Q: A loop phenylalanine, surrounded by binder side chains, is the landmark of this site on a neutral zinc metallopeptidase from Rhodomicrobium.

The target reads: MHMPSGEPRTHEDFEVAARAIWRDLPEQFRAVLGDVTVEVADFADAETLQDLSIRDPYELLGLYHGVGLPSKSVSDPMCLPDRIFLYRIPILNYARENREPVRGVIHHVLIHEIGHHFGFSDADMDEIESGG

The starting minibinder, of 88 residues, reads: PPPGEIRVYAYSEEGYRRQIEAVRRQPGTREENLRAIERIFRENGNPELLVRHAAAMRKRQAGEPLTAADERAIADTMELFRLLPRLN

Here is the predicted structure of the unmutated complex.
């Protein structure tokens, strides 16, 4: 059992949880994801929310920025690495409202955003998550 | 039609440009990522699947017809993804 004495709460707790989830991925996934970074913030900044036309910052739990692995196979090496953002306060709020473990919500958000790195659309991810 | 979803996990054109700026601010990690890609092609136990998946997804994004092999690569990669929740 790797759980600390409580659920993740702080930026550091979220970073530790994200790293643990990352470390537990199969090697095939980790090898591909070596050029993806994960960042934790309390909320998306105002510019990001405006660009996405999101009025309630609590609605955005995570965000994938990048061209994805399919596009990188034709990209020059100078192309930016993809980035995943985890938004701490929205995630904590979601976990509380839905009575779900915080680590489980972090895991779900992280896997969903990793899917975008592999080029999966939201529809693809819906199929993955609902299939069984 | 109704406005967008209440949860958004999306790529954006502005986000793409911000990503370019972010790499310029993060010296050193880019080289590690480039070496990781090179290592993937050299050392991964199933590099052909991911190469085929990437090519197939590129065709789908471009609106090109997919072959049976393309569809298999995408489906196999989706199956690998279905394993990830079981690691929770």
């Amino acid at each position: 059992m790797h759980m600390p004495s409580g659920e993740p709460r702080t930026h550091e707790d979220f970073e530790v949880a994200a790293r643990a989830i990352w470390r537990d991925l199969p090697e095939q996934f980790r090898a591909v994801l070596g050029d993806v970074t994960v960042e934790v913030a309390d909320f998306a900044d105002a510019e990001t929310l405006q660009d996405l036309s999101i009025r309630d910052p609590y609605e955005l739990l995570g965000l994938y920025h990048g061209v994805g692995l399919p596009s990188k196979s034709v990209s020059d090496p100078m192309c930016l690495p993809d980035r995943i953002f985890l938004y701490r306060i929205p995630i904590l709020n979601y976990a509380r409202e839905n009575r779900e473990p915080v680590r489980g919500v972090i895991h779900h958000v992280l896997i969903h955003e990793i899917g975008h790195h592999f080029g999966f659309s939201d529809a693809d991810m819906d199929e993955i998550e609902s299939g069984g | 039609p109704p406005p967008g979803e209440i949860r958004v996990y999306a790529y954006s054109e502005e986000g793409y440009r911000r990503q370019i700026e972010a790499v310029r601010r993060q010296p050193g990690t880019r080289e590690e990522n480039l070496r990781a890609i090179e290592r993937i092609f050299r050392e991964n136990g199933n590099p052909e699947l991911l190469v085929r998946h990437a090519a197939a997804m590129r065709k789908r994004q471009a609106g090109e017809p997919l072959t049976a092999a393309d569809e298999r690569a995408i489906a196999d990669t989706m199956e690998l993804f279905r394993l990830l929740p079981r690691l929770n």

How do the two meet?

A: Every structure and binding outcome here comes from computation, not experiment. That landmark is target Phe120. The binder meets it with His53 and Met57 from its third helix, and Thr77, Met78 and Phe81 from its fourth. Each step makes one replacement in the incumbent, the best binder so far, and is judged against it.

Q: The first step is I6P, at a loop isoleucine with no steady hold on the target. What happens?

A: Predicted affinity increases greatly, and this becomes the incumbent. Pro6 makes no lasting contact either, though binder Glu38 gains a hydrogen bond to the backbone of target Glu27. The effect may be indirect; contacts at the replaced position do not explain it.

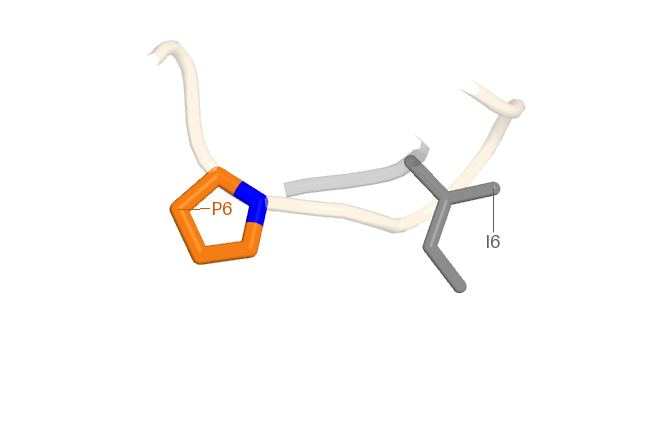
I6P is shown with the old side chain gray and the new one orange; target residues, blue in close-ups, are too distant to appear here. Dashes in these pictures mark polar contacts in a single prediction; some don't hold up in repeat predictions, and the text doesn't count them.

Q: Binder Arg58, in the third helix, rests against target Pro70 and hydrogen-bonds to its backbone. What does R58S do?

A: Predicted binding is weaker, so arginine stays. Serine keeps both interactions, and binder Phe41 gains contact with target Pro26, leaving no evident reason for the decline.

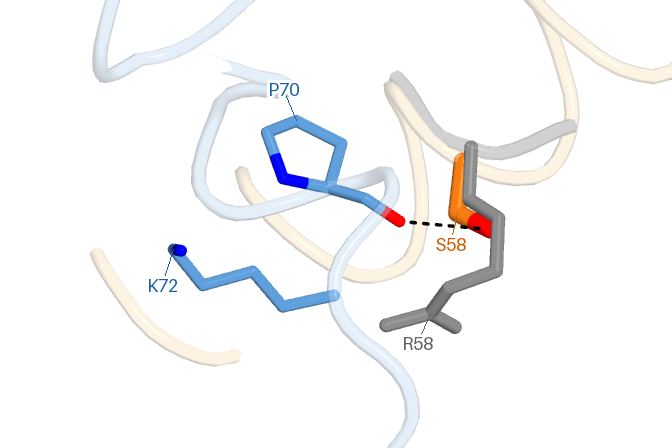
R58S is shown beside target Pro70 and Lys72.

Q: On the same helix, His53 hydrogen-bonds to the backbone of target Phe118 and lies against Phe118 and Phe120. How does H53Y fare?

A: It is predicted to be strongly deleterious. The variant cannot be placed on the target with confidence. Perhaps the longer tyrosine cannot supply that hydrogen bond while fitting beside both rings.

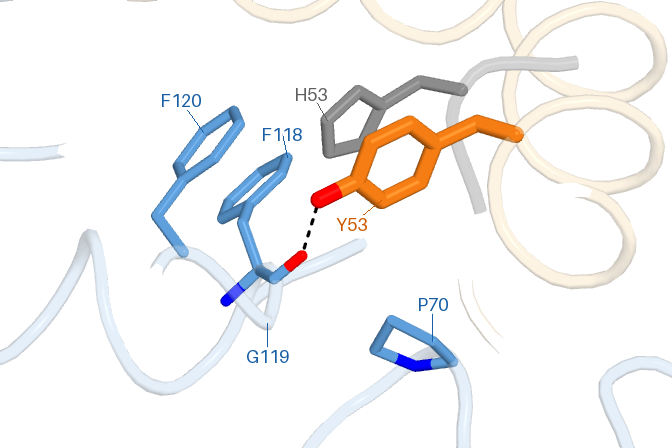
H53Y appears with target Pro70, Phe118, Gly119 and Phe120.

Q: What about L84K, where a fourth-helix leucine touches target Pro26, Phe29 and Ile111?

A: Predicted affinity decreases sharply, and no reliable binding arrangement emerges. This patch is nonpolar, so the likely cost is burying a charge where leucine offers only hydrocarbon.

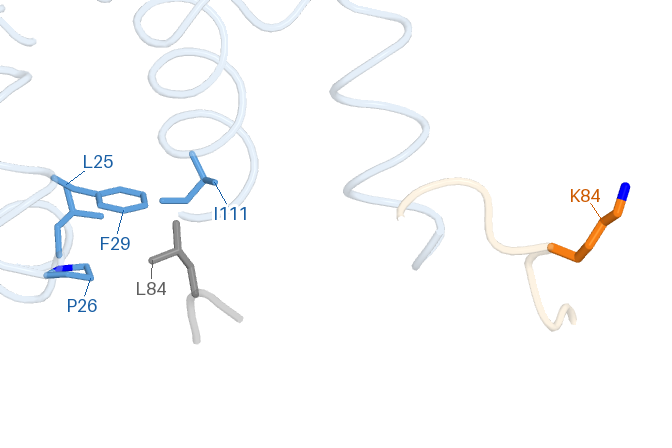
L84K is overlaid on the earlier pose, near target Leu25, Pro26, Phe29 and Ile111.

Q: Leu34, in the binder's second helix, also leans on target Pro26. What comes of L34M?

A: Predicted binding is much weaker. Methionine only grazes target Asp24, Leu25 and Pro26. Its flexible chain may settle against the proline ring less well than branched leucine does.

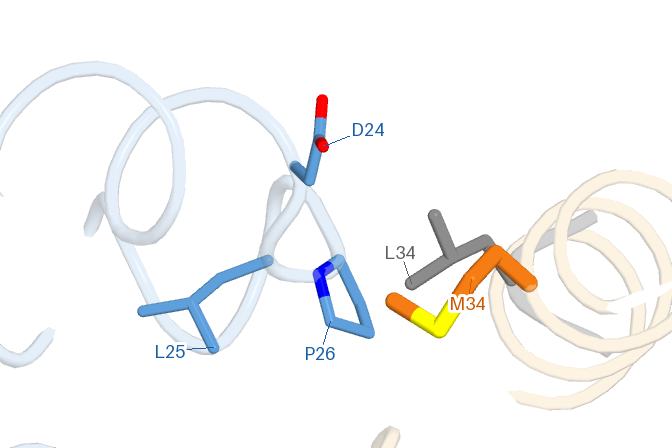
L34M is drawn with target Asp24, Leu25 and Pro26.

Q: G4V replaces a loop glycine that has no regular partner on the target. What is the result?

A: The replacement is predicted to be deleterious. Valine finds no partner either. It might restrict a backbone shape that glycine allows, but the contacts offer no explanation.

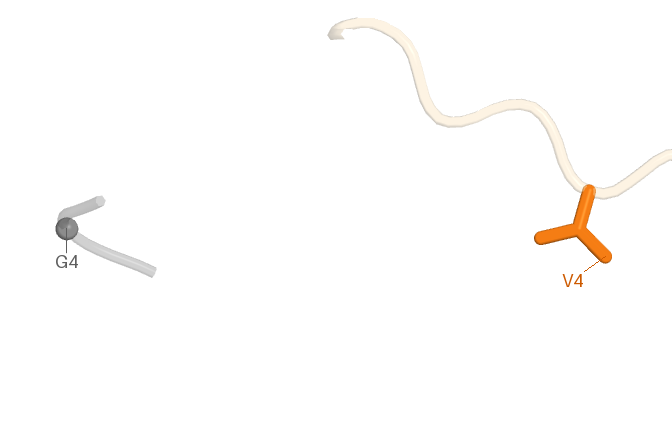
G4V is shown with no target residue near enough to draw.

Q: Binder Met57, in the third helix, lies against target Pro70, Gly119 and Phe120. And with M57L?

A: There is a large decrease in predicted affinity. Leucine retains Pro70 and Gly119 but loses Phe120, and the bond from binder Glu38 to target Glu27 disappears. Methionine's longer reach probably matters for meeting the ring.

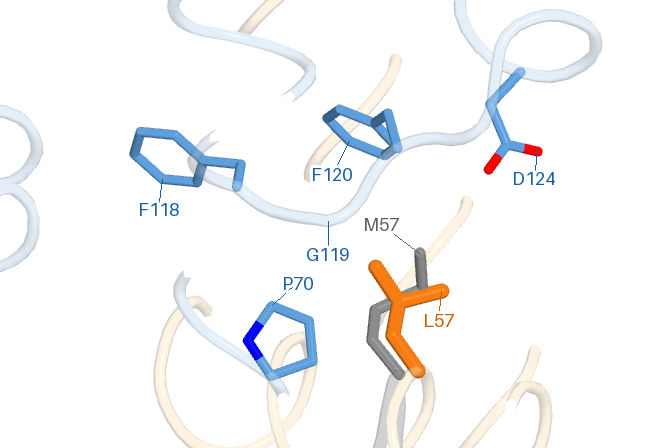
M57L appears among target Pro70, Phe118, Gly119, Phe120 and Asp124.

Q: A turn away, binder Ala54 touches target Leu69. How does A54R compare?

A: Predicted binding is far weaker. Yet arginine still touches Leu69 and hydrogen-bonds to the target backbone at Leu69 and Lys72, while binder Gln61 bonds to target Ser71. Binder Arg30 also comes near target Arg103, so repulsion, or the cost of accommodating a bulky residue, may outweigh the added bonds.

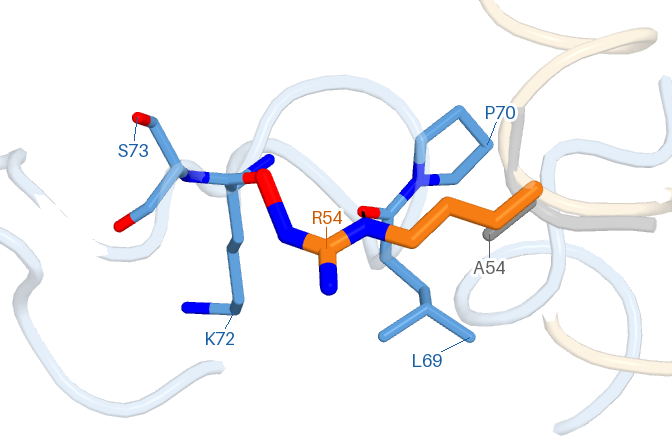
A54R is shown with target Leu69, Pro70, Lys72 and Ser73.

Q: Arg7, on the binder's first strand, has no persistent target contact. What follows from R7Q?

A: Predicted affinity increases, and Gln7 joins Pro6 in the incumbent. The binder shifts, pairing the backbone of Gln7 with target Gly66. Binder Pro6 now meets target Val67, and binder Val8 meets target Leu63 and His65. In exchange, binder Arg30 loses its salt bridge to target Asp24, and binder Glu38 leaves target Pro26 and Glu27. Since the new bond joins backbones, glutamine presumably helps indirectly, by letting the strands align.

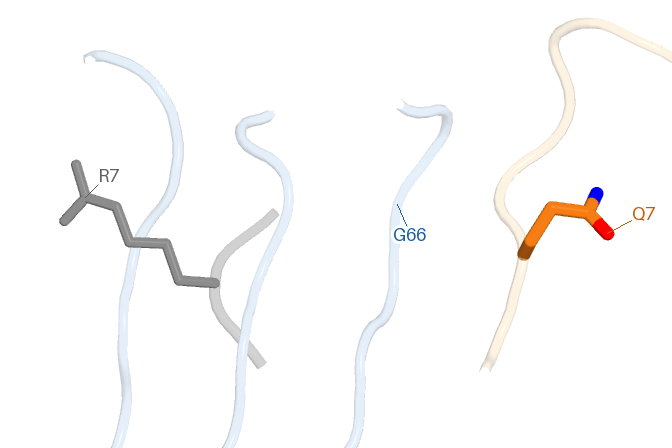
R7Q is shown in the new pose beside target Gly66.

Q: Binder Pro85, in the fourth helix, contacts target His108 and Ile111. What does P85F bring?

A: It is predicted to be beneficial and is carried forward. Phenylalanine keeps those partners and adds target His112, Met125, Ile128 and Glu129. Binder Tyr11 gains a hydrogen bond to target Glu129, and binder Gln19 switches its bond from target His112 to Asp126. The ring probably fills space between target helices that proline leaves open.

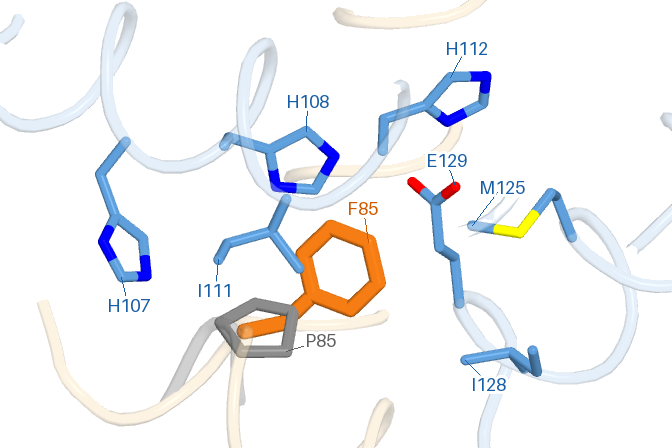
P85F is drawn among target His107, His108, Ile111, His112, Met125, Ile128 and Glu129.

Q: The binder's C-terminal loop residue, Asn88, rests on target His107. What about N88L?

A: Predicted affinity decreases steeply. Leucine merely brushes target Asp24, Pro26 and His107, and binder Val23 loses target Glu129. A polar side chain may suit this chain end better than a greasy one with nowhere to settle.

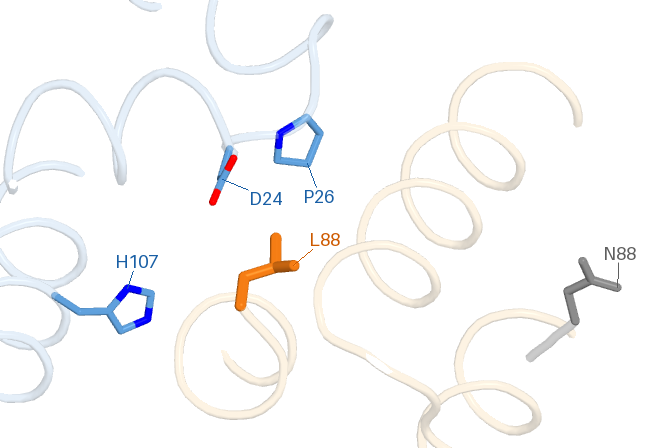
N88L appears near target Asp24, Pro26 and His107.

Q: Binder Tyr9, on the first strand, pairs its backbone with target Tyr64 and touches Tyr64, His116, Ser121 and Asp122. How does Y9I do?

A: It is predicted to be neutral, so the incumbent stands. Isoleucine preserves the pairing and the packing against Tyr64 and His116, though not Ser121 or Asp122. That suggests the last two contacts are dispensable.

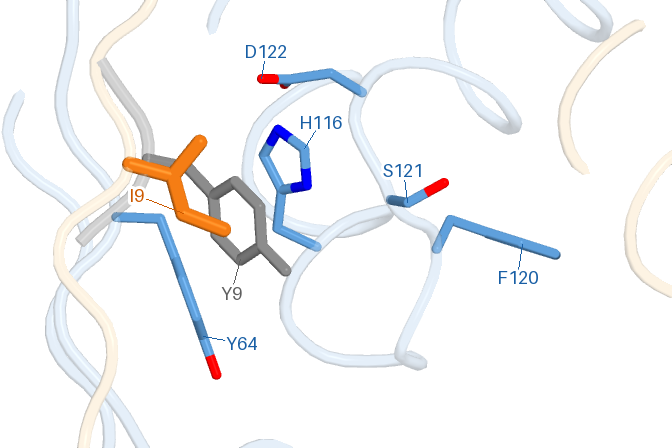
Y9I is shown with target Tyr64, His116, Phe120, Ser121 and Asp122.

Q: In the binder's first helix, Ala22 sits against target Ser130. What happens with A22N?

A: Predicted affinity is essentially unchanged, and alanine stays. Asparagine touches the same serine. Binder Arg17 gains a hydrogen bond to target Asn98, while binder Gln19 trades target Asp126 for the Ser130 backbone. The gains and losses may simply balance.

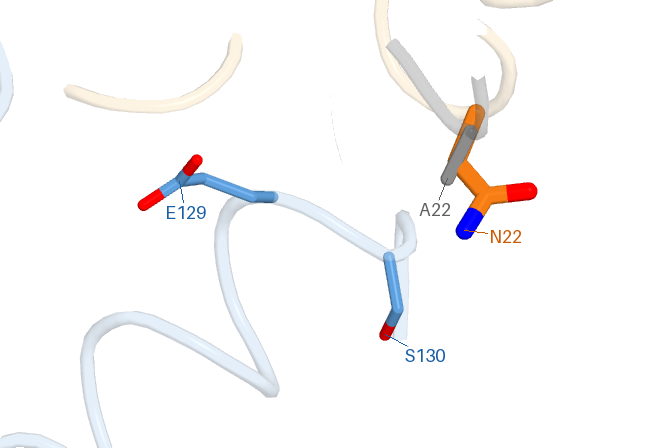
A22N is drawn beside target Glu129 and Ser130.

Q: Back at binder Tyr9, with its strand pairing and its packing around target Tyr64 and His116, what does Y9L do?

A: Predicted binding is much weaker. The pose changes, Leu9 has no stable contact, and binder Pro6 leaves target His65, Gly66 and Val67. Leucine favors strands less than tyrosine or its own beta-branched isomer, isoleucine, which may contribute. Size alone cannot account for it.

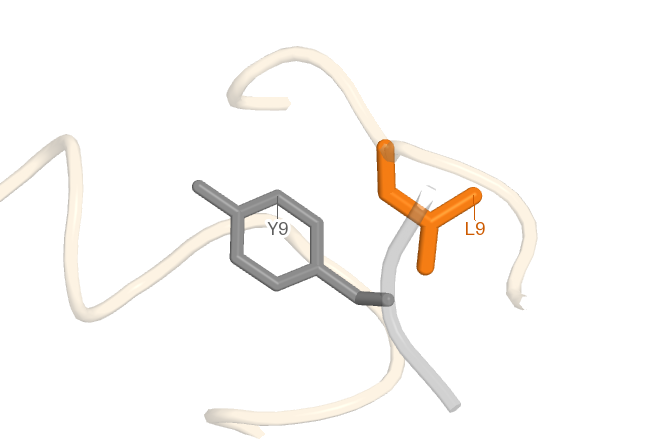
Y9L is shown in the new pose, with no target residue within drawing range.

Q: Asn46, in a binder loop, lies against target Gln28. What is the effect of N46L?

A: It is predicted to be highly deleterious. Leucine hardly reaches Gln28, and the binder moves. Its Arg30 regains target Asp24 and its Leu34 and Glu38 meet target Pro26, but its Pro6 loses target His65 through Val67. Asparagine may support a loop shape that positions the binder.

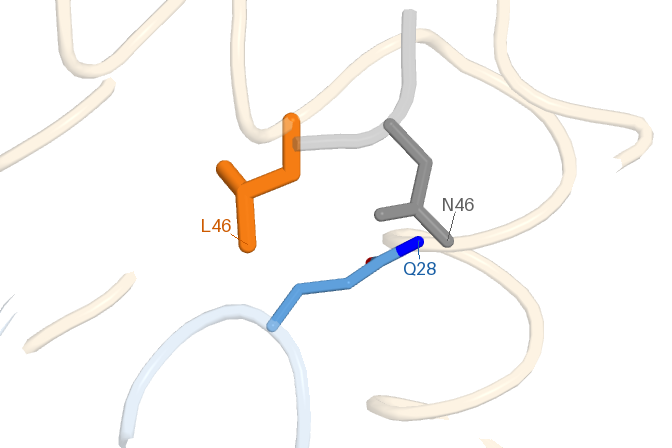
N46L appears beside target Gln28.

Q: And N46A, putting a small side chain in place of that same asparagine next to target Gln28?

A: Predicted affinity again decreases greatly. Alanine holds no steady contact, the pose shifts, and binder Pro6 loses the same partners. With large and small nonpolar residues both costly, asparagine's polar amide or backbone preferences seem to be what matters.

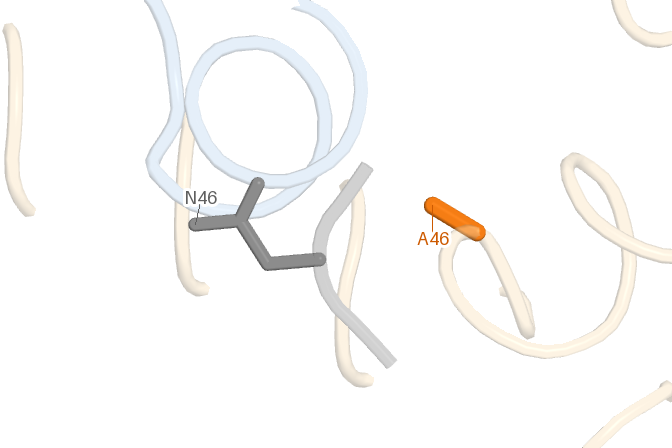
N46A is shown in the new pose, too far from the target for any of its residues to appear.

Q: In the incumbent, loop residue Pro6 touches target His65, Gly66 and Val67. How does P6Y compare?

A: Predicted binding is about as strong, and proline is retained. Tyrosine keeps those contacts and also reaches target Leu80. In this pose, the position apparently does not require proline's rigidity.

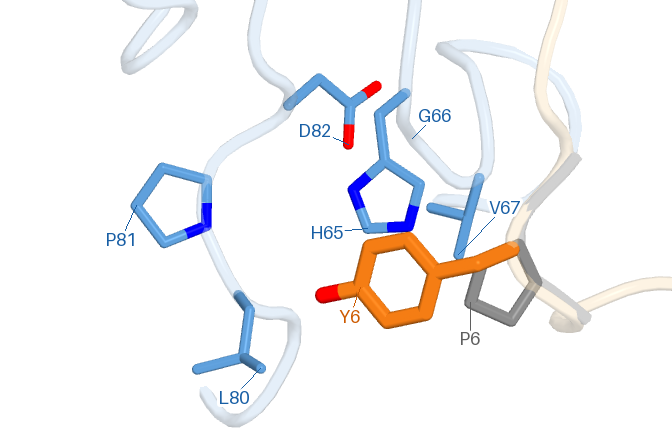
P6Y is drawn with target His65, Gly66, Val67, Leu80, Pro81 and Asp82.

Q: What about Y9H, at the strand tyrosine that pairs with target Tyr64 and reaches His116, Ser121 and Asp122?

A: The replacement is predicted to be neutral and is not adopted. Histidine keeps the backbone pairing, touches Tyr64 and His116, and hydrogen-bonds to Asp122. The residues tolerated here differ chemically but all preserve the pairing and that packing, which appear to be the real requirement.

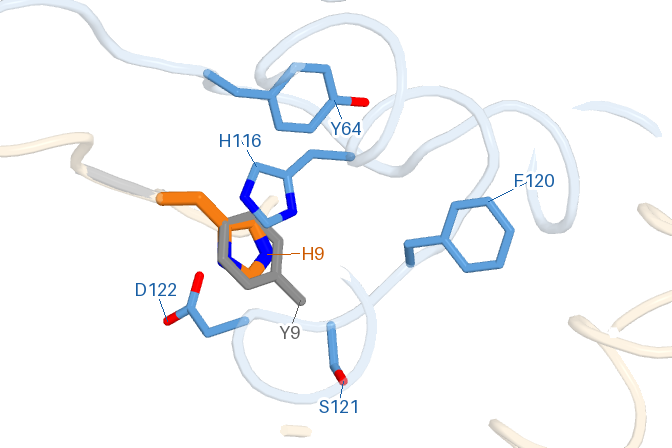
Y9H appears with target Tyr64, His116, Phe120, Ser121 and Asp122.

Q: Next door on the binder strand, Val8 lies against target Leu63 and His65. What does V8I change?

A: Predicted affinity holds level, so valine remains. Isoleucine has the same partners, while binder Pro6 loses target His65. Both side chains are beta-branched, and the extra carbon seems to add little.

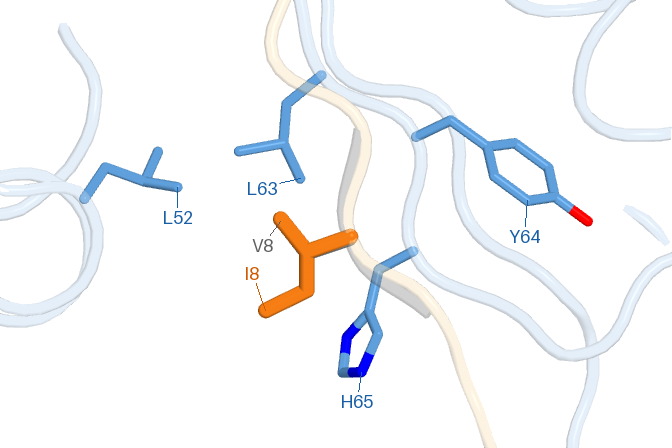
V8I is shown among target Leu52, Leu63, Tyr64 and His65.

Q: Which design is best overall?

A: The one carrying I6P, R7Q and P85F. Its predicted binding is far stronger than the starting design's, and its interface is modelled with confidence.

Its sequence is: PPPGEPQVYAYSEEGYRRQIEAVRRQPGTREENLRAIERIFRENGNPELLVRHAAAMRKRQAGEPLTAADERAIADTMELFRLLFRLN

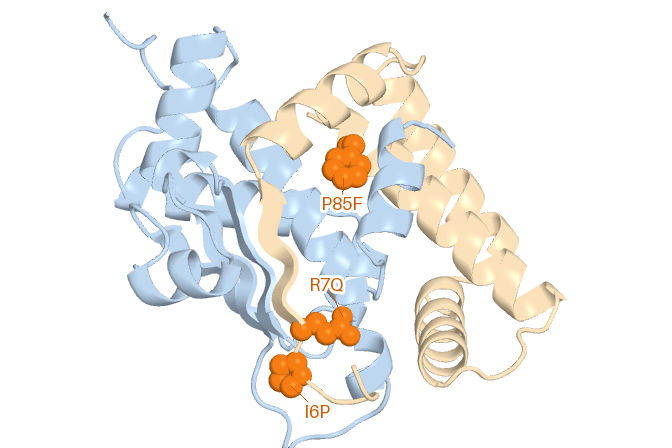
The whole final complex shows the target in pale blue and the binder in pale orange, with orange spheres for the side chains changed by I6P, R7Q and P85F.

Q: So what does this target want from a binder?

A: The predictions favor nonpolar helical packing combined with strand pairing. Around target Phe118 and Phe120, they favor a compact hydrogen-bonding ring at binder His53 and a long, flexible chain at Met57, with small Ala54 beside target Leu69 and Arg58 beside target Pro70. Binder Leu84 suits the greasy patch at target Phe29 and Ile111, and Phe85 supplies a large ring between target helices. Binder Phe81 is also deeply engaged, though no step tests it.

Along target Leu61 to Gly66, the predictions favor backbone pairing through binder Gln7, Tyr9 and Tyr11. There is some latitude in this part of the binder: proline or tyrosine at position 6, valine or isoleucine at 8, and tyrosine, isoleucine or histidine at 9.

They disfavor lysine at binder position 84, tyrosine at 53, arginine at 54, serine at 58, methionine at 34, valine at 4, leucine at 9 or 57, and the nonpolar replacements tried at Asn46 and Asn88. Added contacts alone do not ensure higher predicted affinity, and once the strands pair, every replacement that shifts the pose lowers it sharply.